# Fitting a minibinder to Nematocida RPC8

The site on RPC8, a subunit of DNA-directed RNA polymerase III from Nematocida, posed a problem of mixed chemistry. Its strands and loops presented aromatic and aliphatic side chains alongside charged ones, so a binder had to cover oily surface while leaving the charges with water or a partner. All structures and binding effects described here were predicted by computation, and none was measured.

Target sequence: MFIETVQTERLQISPSEKDIDAAILSTLQKRVPGKIVNGIGISLFPVRIKTVTDVEIHEGLLYPLVCYKLIIYQAIPGEILVCTVEKQDSTGILLAHPLLPSLFVPASQLPSSSELTAVSGRMGSTVDIWGWKYNECILYVRMGELCKVSVVSTNHSKIYATINGPGLGPISWW

Starting binder, 71 residues: FSNIEKIKGYSDEENEEIANIIAALYPGVDLESASDIGRLYHAVQEKFPGIGFPPFYDYAEAVYEEIKRRQ

Backbone model:
């Protein structure tokens, strides 16, 4: 779920910047994405500077007190996400999402007839992938593939998800 | 939207497609509304699943400013 919020922060700005408002926004755009915000969620992007006050000067640097609006993301149970399969092993599947640092589908959240299988990788290497036995076929979870997950629970910055459900799992399954 | 600064890592054709997705939801998106931005991001991510939020947001803002300028 995307949420609007406000933060106040004292920043450090180089005095060589001609447009201080642009320099502040640029600094926030580097600091804000991916930061955990008071257990509410993960910060995505600063939208607007609300106020700039108390511009202090110390040792040739500027230290404005900046109040700004930002968008955060908080994954909620039941939310559907499209992720990329990053790693997999006997414990489950690790997925990447551009908005989030990590998502994990535990082995217990795979379809009930899923099995870890060694297959040939690039250059003759062997990799372990999960395969779901479905209608006399095996549907594999392939590395780098787009995968639909449903959020099960969140714990601070960790997101636990499932692919055990209709229309879930690699997009290629459906 | 050829006159808008393009997102790095995407071709000219891909940038045009992203802009068309964004433009299709105008004017029903408020870029300062988390709910509206989430809906817009999901529409783009569905076709471009690797798109980062900062470049998406900057591009969406530029597309909507161009649409407003043409009106």
């Amino acid at each position: 779920m995307f949420i609007e919020t406000v933060q106040t922060e004292r920043l450090q700005i180089s005095p060589s910047e001609k447009d201080i408002d642009a320099a502040i926004l640029s600094t926030l755009q580097k600091r804000v994405p991916g930061k955990i915000v008071n257990g509410i969620g993960i910060s995505l992007f600063p939208v607007r500077i609300k106020t700039v006050t108390d511009v202090e000067i110390h040792e040739g640097l500027l230290y404005p007190l900046v109040c700004y609006k930002l968008i955060i993301y908080q994954a909620i149970p039941g939310e559907i996400l499209v992720c990329t399969v990053e790693k997999q092993d006997s414990t489950g599947i690790l997925l990447a999402h551009p908005l989030l640092p990590s998502l994990f589908v535990p082995a217990s959240q795979l379809p009930s007839s899923s099995e870890l299988t060694a297959v040939s990788g690039r250059m003759g290497s062997t990799v372990d992938i999960w395969g779901w036995k479905y209608n006399e076929c095996i549907l594999y979870v392939r590395m780098g593939e787009l995968c639909k997950v449903s959020v099960v629970s969140t714990n601070h910055s960790k997101i636990y998800a499932t692919i055990n459900g209709p229309g879930l799992g690699p997009i290629s399954w459906w | 939207f050829s006159n808008i600064e393009k997102i790095k890592g995407y071709s000219d054709e891909e940038n045009e497609e992203i802009a068309n997705i964004i433009a299709a939801l105008y004017p029903g998106v408020d870029l300062e509304s988390a709910s509206d931005i989430g809906r817009l991001y999901h529409a783009v991510q569905e076709k471009f699943p690797g798109i980062g939020f900062p470049p998406f947001y900057d591009y969406a803002e530029a597309v909507y400013e161009e649409i407003k300028r043409r009106q």

Each variant was made from, and compared with, the parent sequence, meaning the best design up to that point.

## The second helix and its flanking loops

The first variant had lysine in place of Ala34 and asparagine in place of His42, both in the binder's second helix. Ala34 had rested against target Phe2, Ile3 and Glu4, with a backbone hydrogen bond to Glu4, while His42 had touched Phe2. The prediction: a far worse binder. No reliable bound arrangement emerged. Lysine may have been too bulky for alanine's place, although the two substitutions were not separated.

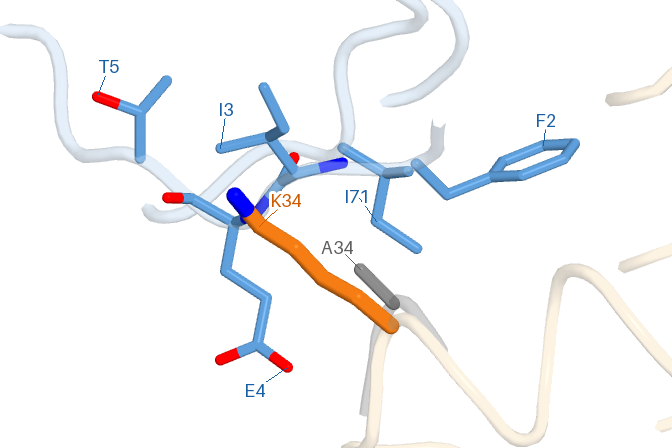
Lysine (orange) in place of Ala34 (gray), laid onto the parent's pose, with target Phe2, Ile3, Glu4 and Ile71 in blue. These views use one predicted model apiece and draw its polar contacts as dashes; the text counts only contacts that most of the models share.

Methionine went in place of Gly50, a binder loop residue that had only grazed target Pro98. Compared with the parent sequence, this was predicted to enhance affinity. Met50 lay against target Pro98 and Leu146, probably burying nonpolar surface that glycine, lacking a side chain, had left open. This variant became the parent sequence.

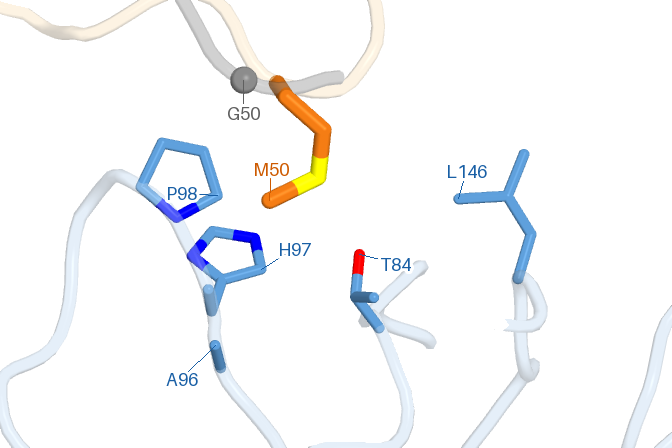
Methionine in place of Gly50, near target Thr84, Pro98 and Leu146.

In the variant with aspartate in place of Ser33, a loop residue that had brushed target Glu4, the binder's modelled hold was about the same. Asp33 put a negative charge near that of Glu4, a repulsion that water may have softened. Serine was retained.

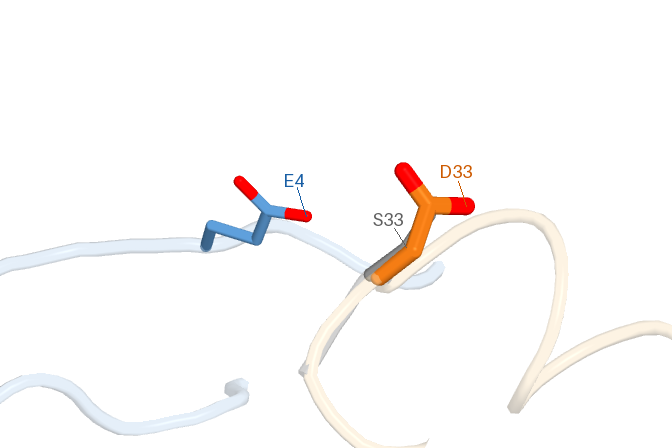
Aspartate in place of Ser33, beside target Glu4.

Two loop substitutions came together, aspartate in place of Glu32 and valine in place of Ile51. Glu32 had leaned on target Val47 and Arg48, with a salt bridge to Arg48 and a backbone hydrogen bond to Lys69; Ile51 had scarcely reached target Pro98. The computed result: essentially no change in binding. The shorter Asp32 lost the packing but kept both polar interactions, which apparently sufficed, and Val51 stayed at the fringe of Pro98. Neither was carried forward.

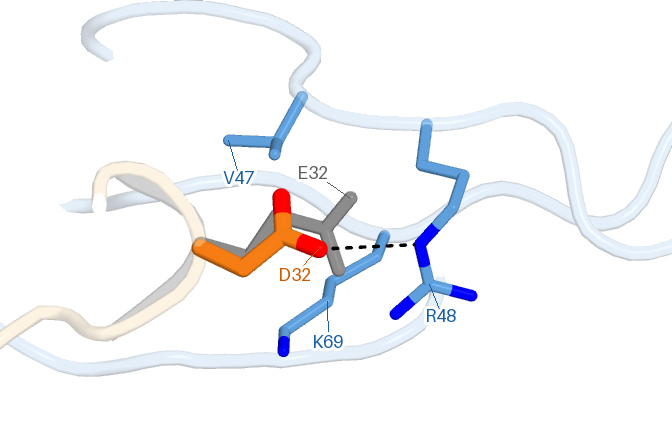
Aspartate in place of Glu32, with target Val47, Arg48 and Lys69.

Phenylalanine went in place of both Leu31, which had skimmed target Val47 and Ile71, and His42, the neighbor of target Phe2. The pair was predicted to preserve affinity. Phe42 reached target Tyr73 and Leu99 as well as Phe2, while Phe31 only grazed Val47. The wider contact brought no evident net benefit, and the parent sequence stood.

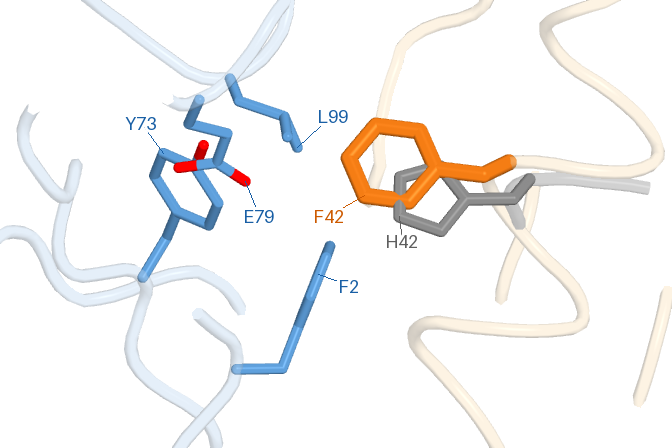
Phenylalanine in place of His42, among target Phe2, Tyr73, Glu79 and Leu99.

## The helices against the target's strands

Tryptophan went in place of Tyr57, a residue of the binder's third helix that had covered target Phe45 and Val47. In this variant the predicted hold was weaker. Trp57 kept only Phe45, binder Glu32 lost its packing on target Arg48 and its hydrogen bond to Lys69, and binder Pro54 left target Pro33. The larger ring seemed to have shifted the binder, and tyrosine stayed.

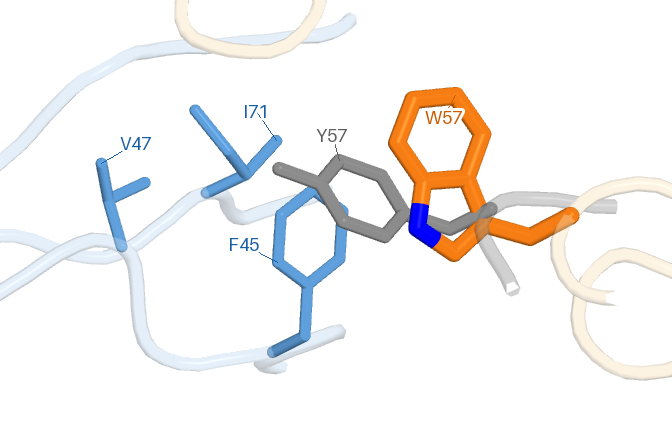
Tryptophan in place of Tyr57, with target Phe45, Val47 and Ile71.

The next variant combined asparagine in place of Glu32, the partner of target Arg48 and Lys69, with valine in place of Tyr57, the ring over target Phe45 and Val47. The modelled outcome: a worse binder, which was set aside. Asn32 touched Val47 but made neither the salt bridge nor the hydrogen bond, and Val57 had no lasting contact. Losing the charge, the ring or both could have been responsible.

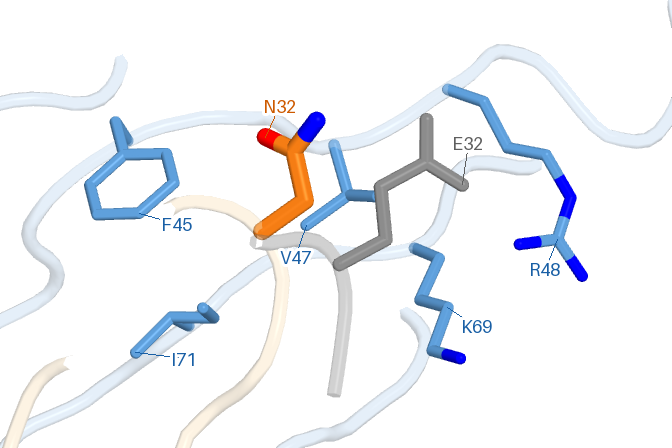
Asparagine in place of Glu32, near target Val47, Arg48 and Lys69.

Tyrosine went in place of Phe53, which had projected from the third helix among target Phe2, Leu44, Phe45 and Leu99. This single added hydroxyl was predicted to reduce affinity greatly. Tyr53 kept the same neighbors, though packing shifted elsewhere. The likeliest cost was stripping water from a polar group in an oily pocket that offered no hydrogen bond in return. Phenylalanine was kept.

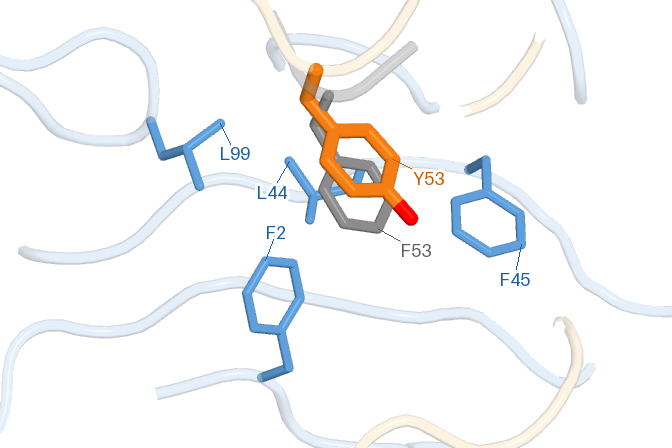
Tyrosine in place of Phe53, among target Phe2, Leu44, Phe45 and Leu99.

In the variant with leucine in place of Ala34, which had sat against the target strand from Phe2 to Glu4, the computed hold was far weaker. The binder could not be placed with confidence, and alanine stayed. Since nonpolar leucine fared like the earlier variant containing lysine, size was the probable obstacle: a backbone hydrogen bond requires a close approach, which can leave little room for a side chain.

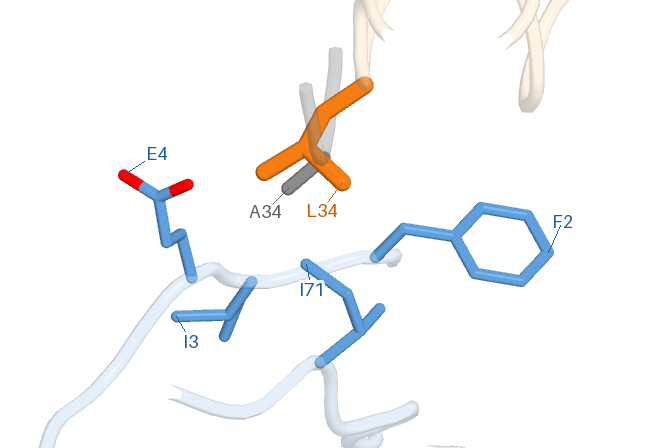
Leucine in place of Ala34, with target Phe2, Ile3, Glu4 and Ile71.

## The rim of the nonpolar patch

Glutamine in place of Ser33 accompanied valine in place of Met50. The serine had lightly touched target Glu4, and the methionine had spanned target Pro98 and Leu146. The prediction: a worse binder. Gln33 only brushed target Glu4 and Lys69, while Val50 kept Leu146 but lost Pro98. Valine's shorter reach was a plausible cause, though glutamine may have contributed, and neither was kept.

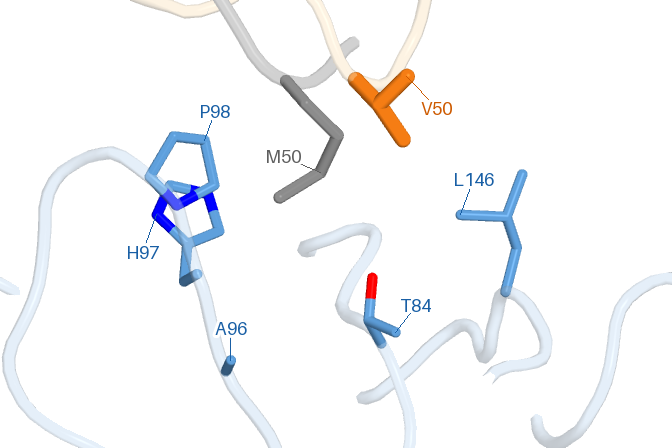
Valine in place of Met50, near target Thr84, Pro98 and Leu146.

Threonine in place of Pro54, a third-helix residue that had nestled against target Pro33 and Phe45, was expected to reduce affinity relative to the parent sequence. Thr54 made no persistent contact, and the binder's Glu32 and Tyr57 also lost interactions. Proline's rigid ring probably supplied both nonpolar surface and local shape, and it was retained.

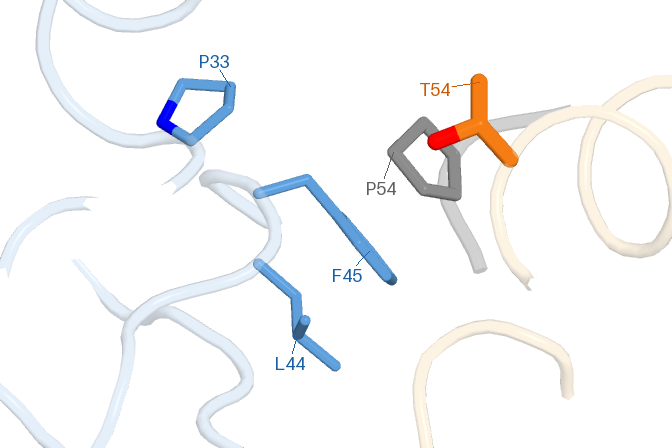
Threonine in place of Pro54, with target Pro33, Leu44 and Phe45.

Alanine went in place of the binder's Ser2, which had no regular target partner, and glutamate in place of Ser33, at the edge of target Glu4. In this variant the modelled hold was weaker, and both serines stayed. Ala2 remained out of contact, while Glu33 brought a like charge close to Glu4. Repulsion was possible, but aspartate had been tolerated there, so the contacts did not fully explain the result.

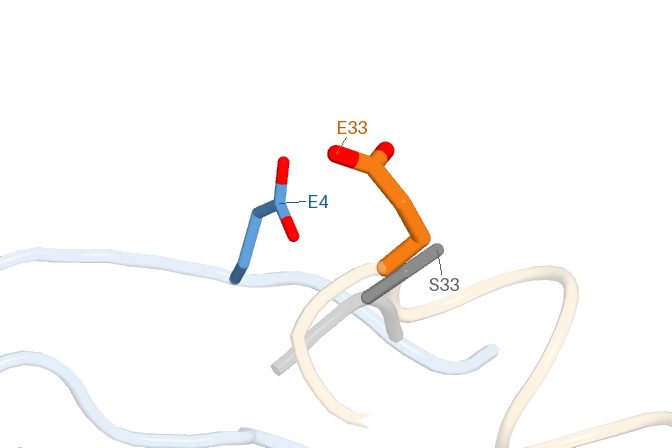
Glutamate in place of Ser33, beside target Glu4.

Alanine in place of Gln45, in the second helix, was paired with glutamine in place of Asp58, in the third. The old residues had made glancing contact with target His97 and Phe45, respectively. The computed result: a far better binder. Ala45 had no stable contact, whereas Gln58 settled against target Phe45. A neutral amide may have suited that aromatic surface better than a carboxylate, and alanine may have steadied its helix, but their shares were unresolved. This variant became the parent sequence.

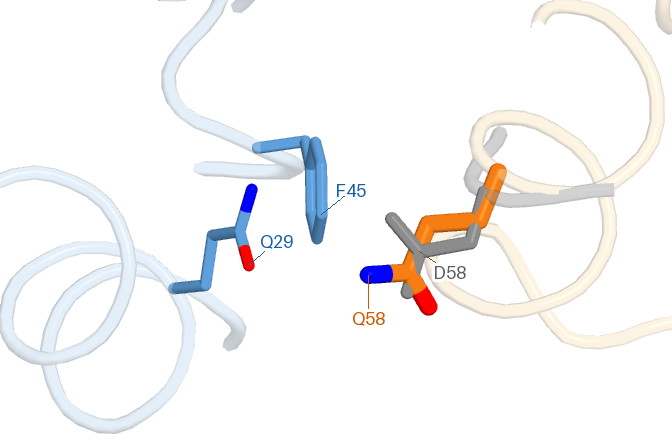
Glutamine in place of Asp58, with target Gln29 and Phe45.

## From the amino terminus across the binding face

Valine in place of the binder's Ile4, a loop residue with no consistent target contact, was predicted to preserve affinity. Val4 likewise found no partner, so removing a methylene there probably mattered little. The parent sequence was unchanged.

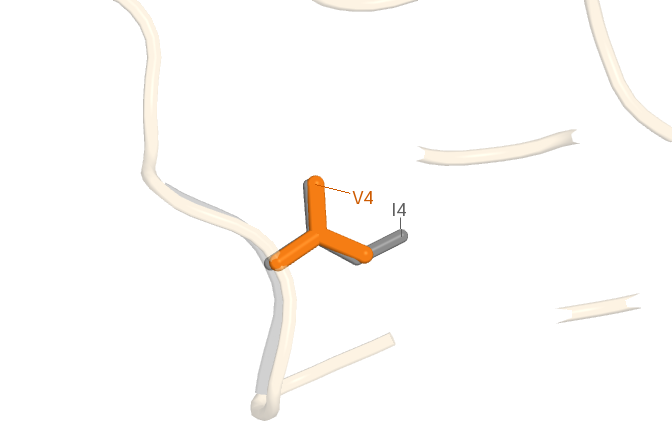
Valine in place of Ile4, with no target residue near enough to draw.

Tyrosine went in place of Leu31, which had grazed target Val47, and alanine in place of Glu32, which had engaged target Arg48 and Lys69. The predicted hold of this variant was weaker. Tyr31 made no lasting contact, and Ala32 kept the backbone hydrogen bond to Lys69 but lost Arg48. This suggested that the salt bridge mattered, though tyrosine's effect was not isolated. Neither substitution was adopted.

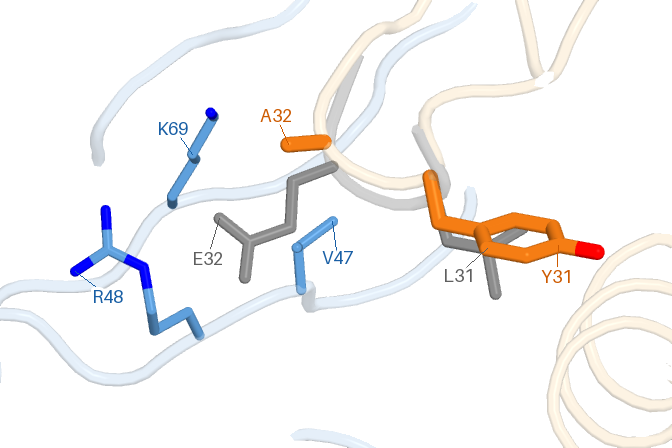
Alanine in place of Glu32 and tyrosine in place of Leu31, near target Val47, Arg48 and Lys69.

Asparagine in place of Ser33 came with alanine in place of Ile37. The serine had skimmed target Glu4, and the isoleucine, in the second helix, had no steady partner in this parent. The modelled outcome: a better binder. Asn33 and Ala37 only brushed target Glu4 and Ile71, respectively, but binder Ala34 and Phe53 both gained packing against Ile71. Less bulk at position 37 may have let them settle closer, although asparagine could also have helped. Both substitutions entered the parent sequence.

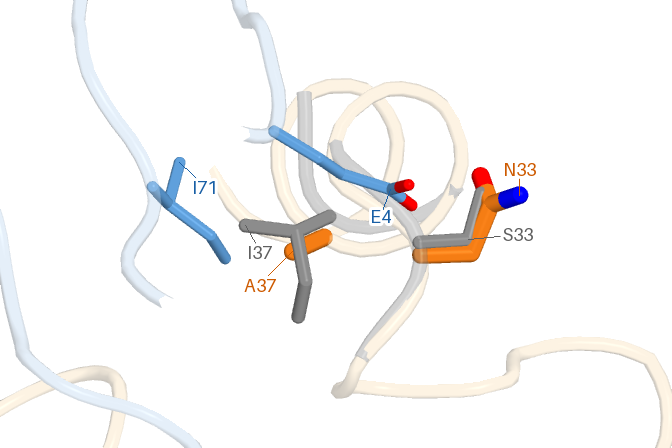
Asparagine in place of Ser33 and alanine in place of Ile37, with target Glu4 and Ile71.

Alanine went in place of Ile51, at the fringe of target Pro98, and arginine in place of Tyr57, which had lain across target Phe45 and Val47. Together they were predicted to reduce affinity sharply, and no dependable complex was obtained. A charge on that nonpolar surface was a likely liability, though trimming Ile51 might also have loosened the binder's fold.

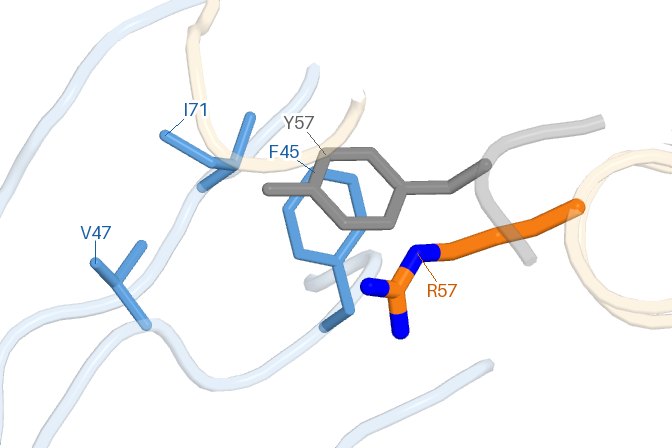
Arginine in place of Tyr57, with target Phe45, Val47 and Ile71.

## The interface as a whole

The best design overall carried Asn33, Ala37, Ala45, Met50 and Gln58, and was predicted to bind far better than the starting binder. In its confidently modelled interface, Gln58 also formed a hydrogen bond to target Gln29.

Final binder: FSNIEKIKGYSDEENEEIANIIAALYPGVDLENASDAGRLYHAVAEKFPMIGFPPFYQYAEAVYEEIKRRQ

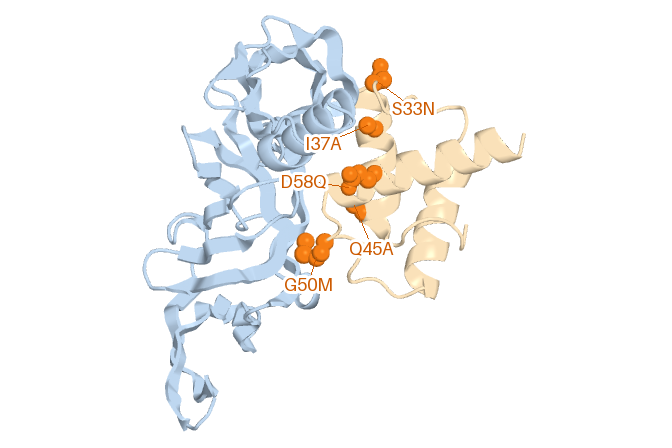
The final complex, with the target in pale blue, the binder in pale orange and side chains that differ from the start as orange spheres.

The predictions favored a closely fitted nonpolar center. That meant phenylalanine at binder position 53 among target Phe2, Leu44, Phe45, Ile71 and Leu99, proline at 54 and tyrosine at 57 over target Phe45, and a small alanine at 34 against the strand bearing Glu4. Binder Tyr41 and His42 completed the cover of target Phe2. Around this center, the predictions favored an acidic residue at 32 for target Arg48 and a long nonpolar one at 50 for target Pro98 and Leu146. Ala45 with Gln58, and Asn33 with Ala37, were favored as pairs.

They disfavored bulk at 34, a hydroxyl on the ring at 53, threonine at 54 and tryptophan at 57. With less certainty, because the substitutions came in pairs, they also argued against an uncharged residue at 32, glutamate at 33, valine at 50, and valine or arginine at 57.